Mutating a minibinder against Enterococcus MobC

The starting design is a 94-residue minibinder that lays the edge of its β-sheet along a strand of its target, the plasmid mobilization relaxosome protein MobC from Enterococcus. All structures and binding effects here are computational predictions that experiments would still have to verify.

Target sequence: MPKNLFRNEHIKVYVTEDEKNLIRKNMNASSLRTLTNYVRLMALNGRVIKIDFETLKDSLSETGKYVYELNKIGNNINQISHKLNQTDIVEKEDIEYLVSEFEKMKANYLKAQQILLKEINKLTRTE

Starting design: SESPEERYLRRLREEAYREIERQERLKREREGSSEPLEISVNVKKQPEGDRILLIVSYRVGNSYTMIIVSHKPSQDLEEIKRPVIQLIRILLQQ

The binder's third strand, through Y64, M66, I68 and S70, forms backbone hydrogen bonds along the target from N45 to F53. On one side, its first two strands meet the end of a target helix and the following loop, around A29, S30 and S31. On the other, its second helix covers a hydrophobic surface that includes target F53, L56, L116 and I120. Each trial mutates the baseline, the best design so far, and is compared with it. Mutations are always in the binder.

Problem: What does K44L/I90K/L91I do to the first strand and second helix?

Solution: It gives a large predicted loss, with no reliable binding pose. K44 hydrogen-bonds to the target backbone at N28 and S30, which a leucine side chain cannot do, and I90K puts a charge where isoleucine meets target L116. Either could contribute.

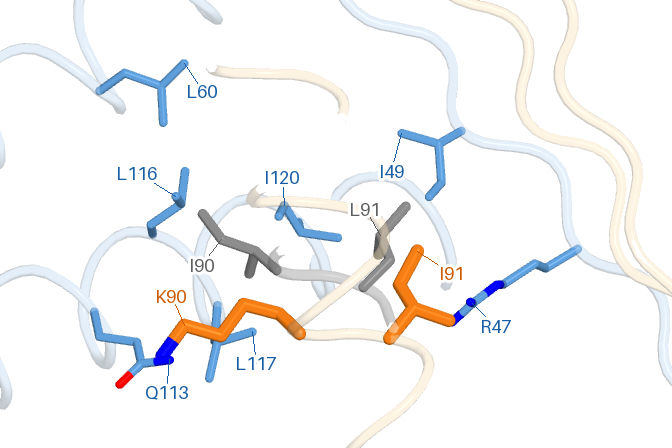
I90K/L91I overlaid on the baseline pose near target R47, I49, L116 and I120, with old side chains gray, new ones orange and target residues blue. The close-ups each come from a single predicted structure, whose polar contacts are dashed; some don't hold up in repeat predictions, and the text doesn't count them.

Problem: How does N42V/I55E/H71Q/I80M, spanning all three strands and the second helix, fare?

Solution: It is predicted to diminish binding. The pose shifts, and although Q71 rests against target F53 and M80 reaches target K57, positions 42 and 55 let go of target S31 and A29. Glutamate is probably a poor partner for that alanine's methyl group.

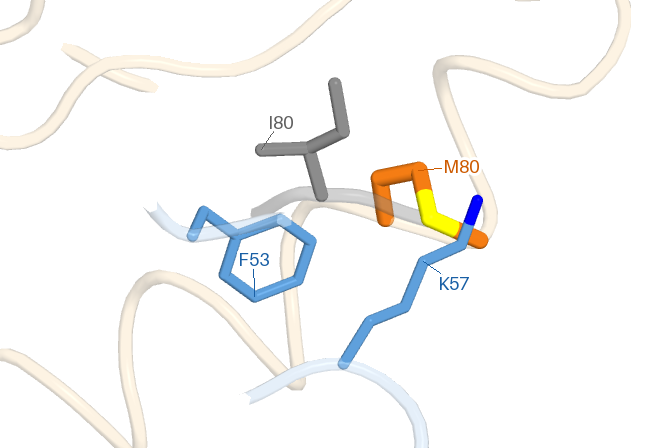
I80M beside target F53 and K57, with the old binder overlaid on the new pose.

Problem: What follows from K44E/Y64H/I80M, which includes a charge reversal on the first strand?

Solution: The predicted loss is large. In a shifted pose, E44 trades its hydrogen bonds to the target backbone for a salt bridge with target K25. The smaller, more polar H64 touches target Y38 and M42 but gives up the tyrosine's hold on target S31 and L32.

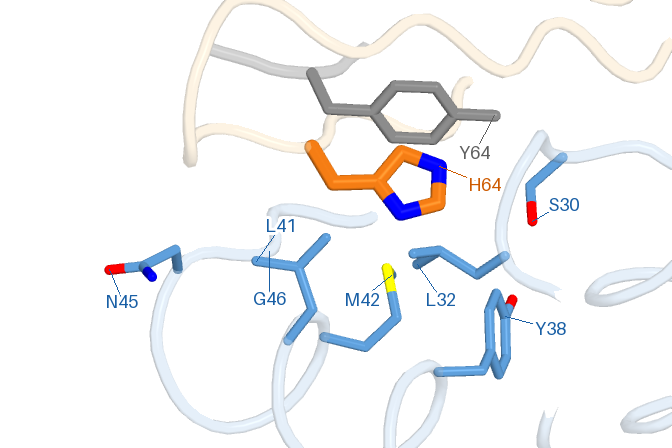
Y64H among target S30, L32, Y38 and M42.

Problem: How does the complex take E48Q/S63N/V84F/I90F, which adds aromatic rings to the second helix?

Solution: The set is predicted to destabilize it. F84 settles against target L56, and position 90 swaps target L116 for I120. However, N63 only grazes target N45, where serine made a hydrogen bond, and binder R51 loses its salt bridge to target E54. These polar losses may outweigh the new packing.

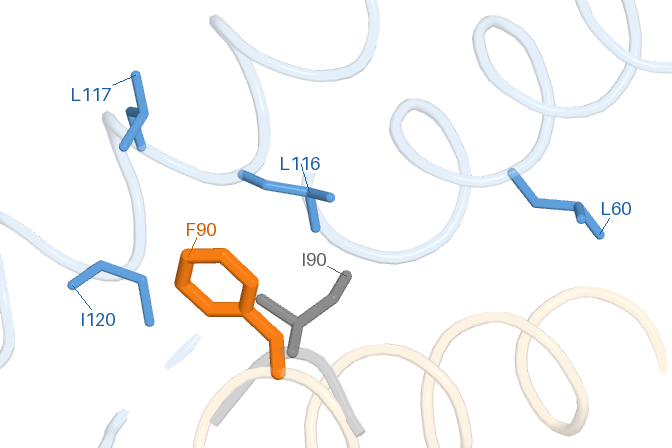
I90F near target L60, L116, L117 and I120.

Problem: What is the effect of Q46N/R51K/Y64L/E79F, one mutation in each strand and one in the second helix?

Solution: The result is a predicted loss. L64 preserves the strand pairing and lies against target L41 and M42, but no longer reaches target S31 or L32. K51 moves its salt bridge from target E54 to D52, while N46 and F79 find no lasting partner.

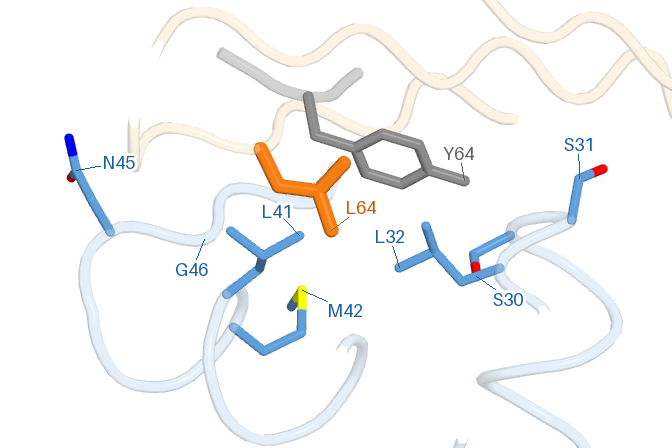
Y64L among target S31, L32, L41 and M42.

Problem: What happens with Y64I/I80M/P83W/I90V, mostly changes to the second helix?

Solution: Binding is predicted to diminish sharply, and the model cannot place the binder reliably. Isoleucine lacks the ring and hydroxyl of Y64, and tryptophan may crowd the spot where compact P83 meets target F53 and L56.

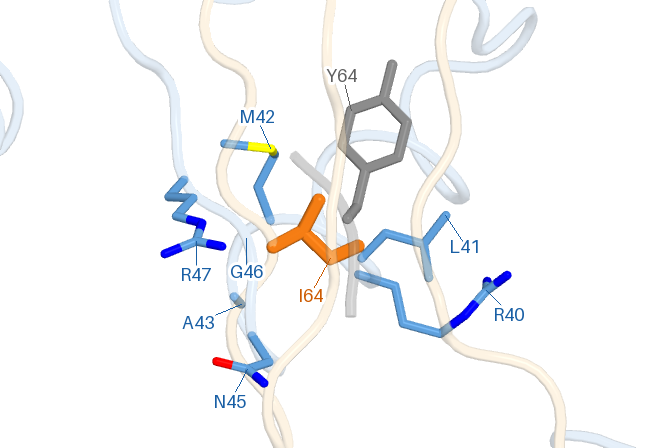
Y64I overlaid on the baseline pose near target L41, M42, N45 and R47.

Problem: How does K44L/E48Y/L87R, in the first strand and second helix, compare?

Solution: It brings a large predicted loss and no dependable pose. E48 only brushes target K25, so it has little contact to lose. Likelier costs are the missing K44 hydrogen bonds and an arginine where L87 sits against hydrophobic target L56 and I120.

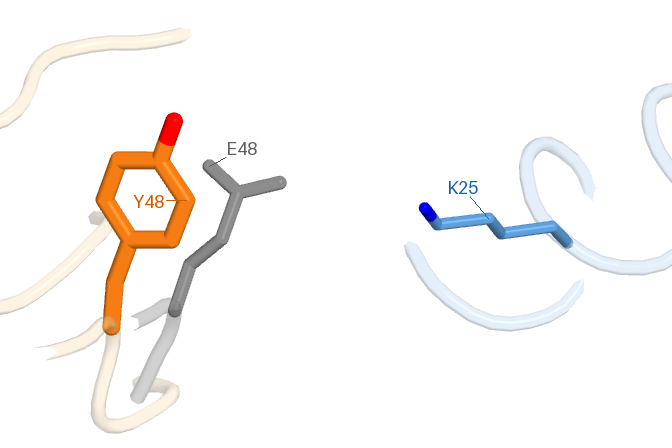
E48Y overlaid on the baseline pose beside target K25.

Problem: What comes of R22L/N62D/M66Q, in the first helix, a loop and the third strand?

Solution: It is predicted to destabilize the complex. Position 22 stays clear of the target, and D62 gains a backbone hydrogen bond with target N45. Q66 keeps the strand pairing but loses methionine's packing against target S30 and V48, and several nearby hydrogen bonds to the target loop disappear.

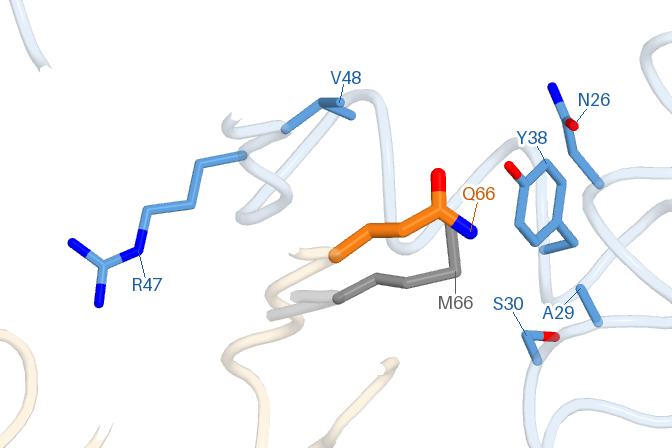
M66Q near target N26, S30, Y38 and V48.

Problem: What does K44M/T65E/Q94D do, with new acids in the third strand and at the C-terminus?

Solution: It is predicted to destabilize the complex severely, leaving the pose uncertain. T65 hydrogen-bonds to target R47, so glutamate might seem a natural substitute. But the set also removes the K44 amine and puts a charge where Q94 touches target L117, and the effects cannot be separated.

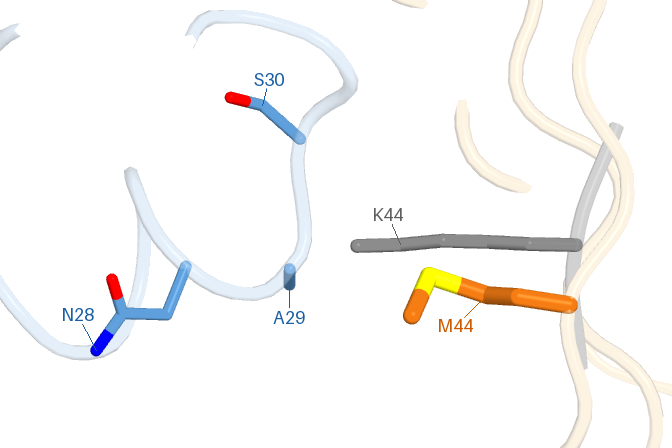
K44M overlaid on the baseline pose near target N28, A29 and S30.

Problem: How does Y64G/V69Y/H71L/K72H, in and just after the third strand, turn out?

Solution: A large loss is predicted, with no trustworthy pose. Glycine removes the side chain that covers target L32 and M42, and its flexibility may loosen the pairing strand. Tyrosine also adds bulk where V69 meets target F53.

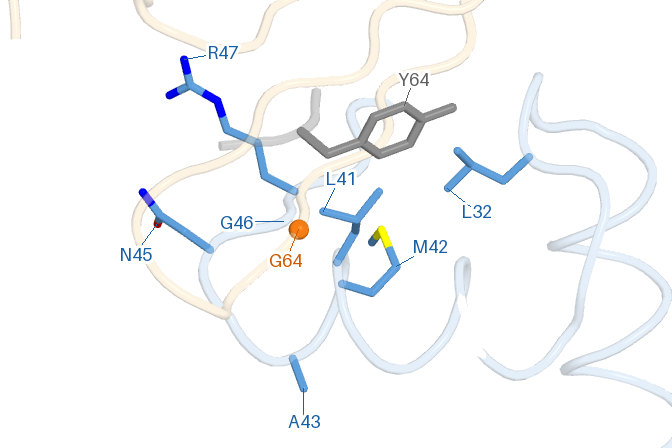
Y64G overlaid on the baseline pose near target L32, M42 and N45.

Problem: What if only the second helix changes, through E79K/I80V/P83A/L87E?

Solution: This is predicted to diminish binding greatly, and no clear pose emerges. Positions 80 and 83 both shrink beside target F53. E87 would face target L56 and I120, where burying a carboxylate is probably costly.

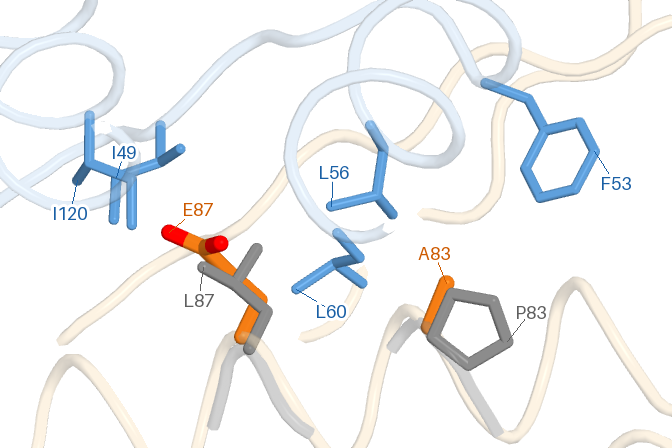
P83A/L87E overlaid on the baseline pose near target F53, L56 and I120.

Problem: How does R59K/N62D/M66Q/Q75Y, across the second and third strands and nearby loops, perform?

Solution: It gives a predicted loss. K59 still touches target L41, and Y75 adds a hydrogen bond to target E54. Yet Q66 again offers only backbone pairing, and binder N42 and K44 lose contacts with target N28, A29 and S31, which may be the greater cost.

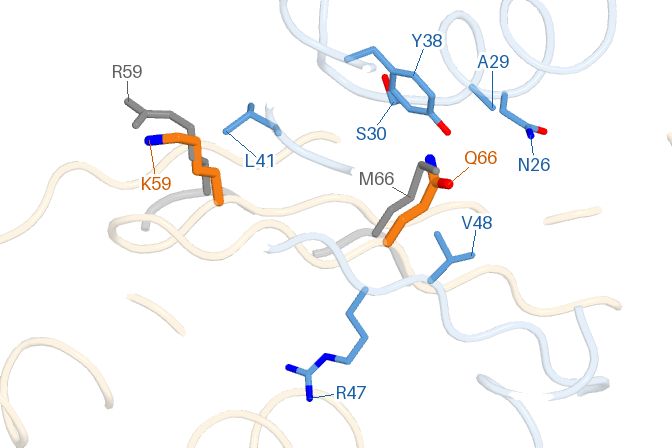
M66Q/R59K near target S30, Y38, L41 and V48.

Problem: What results from K44E/N62E/L87V, in the first strand, a loop and the second helix?

Solution: The complex is predicted to be strongly destabilized. V87 keeps target L56 and I120 and adds target I51. E44 again turns to target K25, while binder N42 and S57 release target S31. The salt bridge appears to be a poor exchange for a hold on that loop.

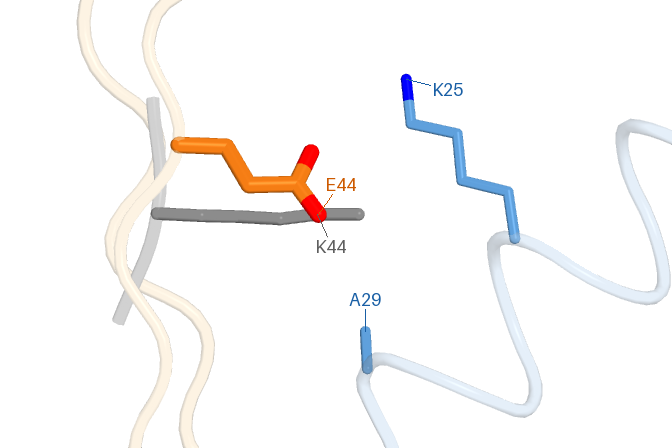
K44E near target K25 and A29, with the old binder overlaid on the new pose.

Problem: Where does R59K/Y64K/L87D/L91F, in the sheet and second helix, lead?

Solution: It leads to a large predicted loss and an unresolved pose. K64 and D87 put charges at positions that face hydrophobic target side chains, M42 and L56 respectively. F91 may also be too bulky beside target R47, I49 and I120.

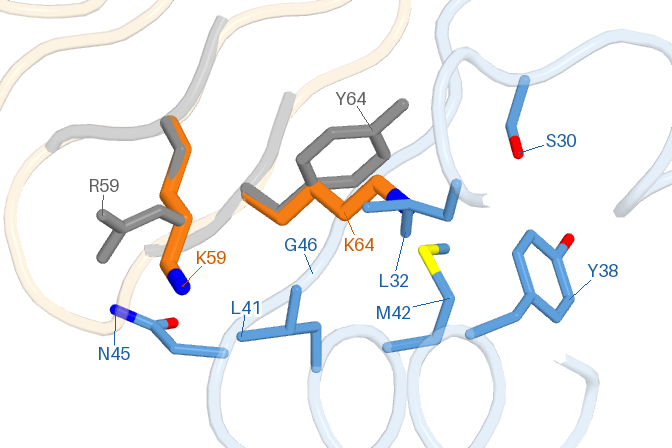
Y64K/R59K overlaid on the baseline pose near target L32, L41 and M42.

Problem: What is the outcome of R59L/N62D/I68F/I80V, which includes a ring midway along the third strand?

Solution: It is predicted to boost binding, and all four mutations enter the baseline. F68 keeps the backbone pairing and the contact with target K50, and also reaches target A29 and V48. V80 still meets target F53, D62 makes only glancing contacts, and L59 drops arginine's contact with target L41. The wider reach of the flat, hydrophobic ring is a plausible explanation, though F68 is not tested alone.

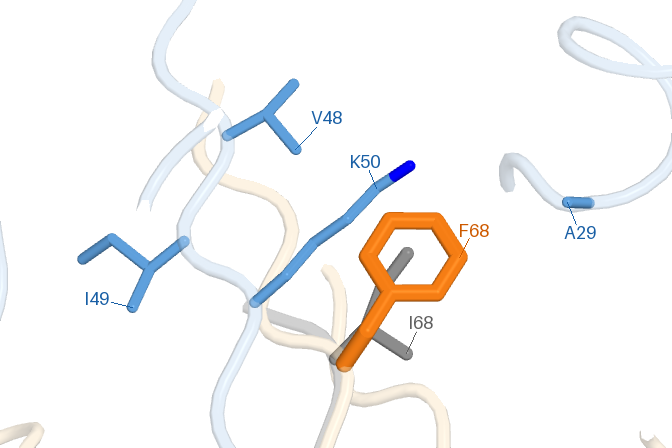
I68F among target A29, V48, I49 and K50.

Problem: On this baseline, what does S63T/M66D/F68W/P83S do to the third strand and second helix?

Solution: A loss is predicted. W68 and S83 touch the same target residues as before, so the larger ring finds no new partner. T63 meets target N45 without serine's hydrogen bond, and the short, charged D66 touches target V48 but leaves target A29 and S30.

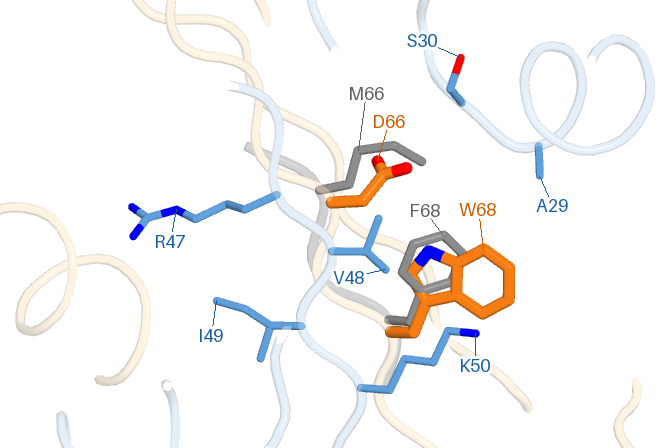
F68W/M66D near target A29, S30, V48 and K50.

Problem: How does S63L/H71V/V80L, at both ends of the third strand and in the second helix, fare?

Solution: It is predicted to diminish binding substantially. L63 rests against target N45 but cannot hydrogen-bond through its side chain, and binder K44 loses a hydrogen bond to the backbone of target A29. Positions 71 and 80 meet target F53 much as before. These modest changes do not explain the size of the loss.

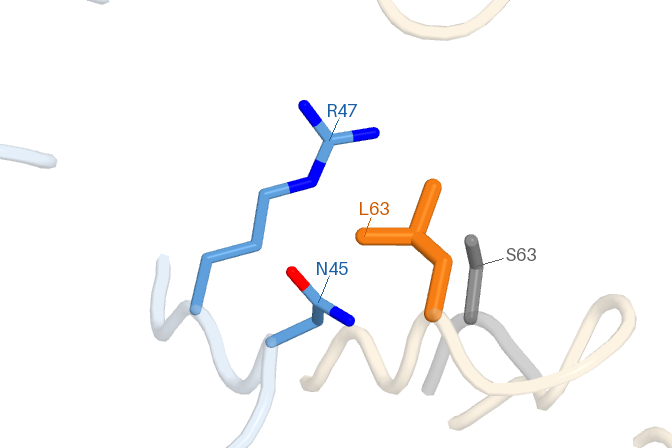
S63L beside target N45 and R47.

Problem: What happens with S63P/M66R/I90V, in the third strand and second helix?

Solution: The predicted loss is large, and the binder has no well-defined placement. Proline removes the hydroxyl that bonds to target N45 and may distort the start of the strand. R66 brings a long, charged side chain to methionine's place beside target A29 and S30.

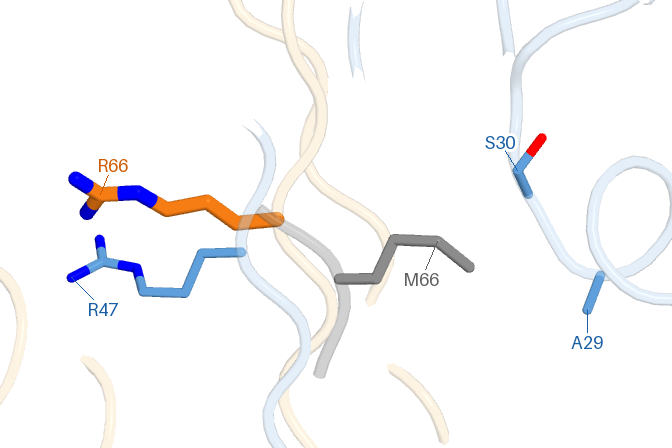
M66R overlaid on the baseline pose near target A29, S30 and R47.

Problem: What does K44A/Y64F/M66Q, in the first and third strands, produce?

Solution: It produces a predicted gain, and all three mutations are kept. A44 gives up lysine's hydrogen bonds but still touches target A29. F64 loses the tyrosine's bonds to target S31, yet keeps target S30, L32 and M42 and adds target Y38. Q66 now hydrogen-bonds to target Y38 and the backbone of target N26, while binder S40 and N42 bond to target S31 and A29. Since M66Q also appears in two predicted losses, its value probably depends on its neighbors.

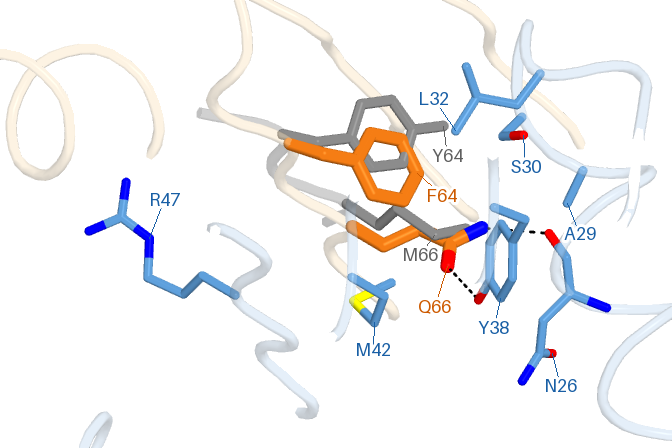
Y64F/M66Q among target N26, S30, L32, Y38 and M42.

The best design overall carries K44A/R59L/N62D/Y64F/M66Q/I68F/I80V. It is predicted to bind better than the start, and its interface is modeled with confidence.

Final design: SESPEERYLRRLREEAYREIERQERLKREREGSSEPLEISVNVAKQPEGDRILLIVSYLVGDSFTQIFVSHKPSQDLEEVKRPVIQLIRILLQQ

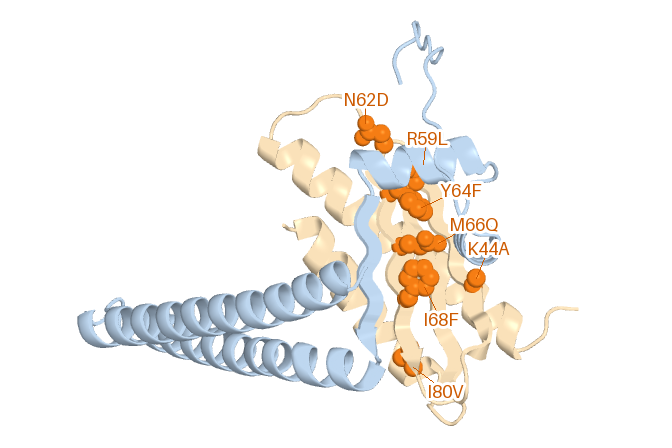
The final complex, with the target pale blue, the binder pale orange and side chains that differ from the start as orange spheres.

For this target, the predictions favor a paired edge strand, with the backbone of binder positions 64, 66, 68 and 70 bonded along target N45 to F53. They favor an aromatic ring at 64 against target L32, Y38 and M42, and phenylalanine at 68 over target V48 and K50. Glutamine suits 66 when it can reach target N26 and Y38, as it does alongside A44 and F64.

The predictions also favor a firm hold on target A29 to S31, whether through lysine at 44 or, with alanine there, through small polar residues at 40, 42 and 57. On the other side, they favor moderately sized nonpolar residues at 80, 83, 87, 90 and 91, covering target I49, F53, L56 and L116.

The changes to avoid are those that recur in predicted losses: a charge at 87, leucine or glutamate at 44, anything tried at 64 other than tyrosine or phenylalanine, and replacements for S63. Because every trial combines mutations, these preferences are inferences from sets rather than established effects of single residues.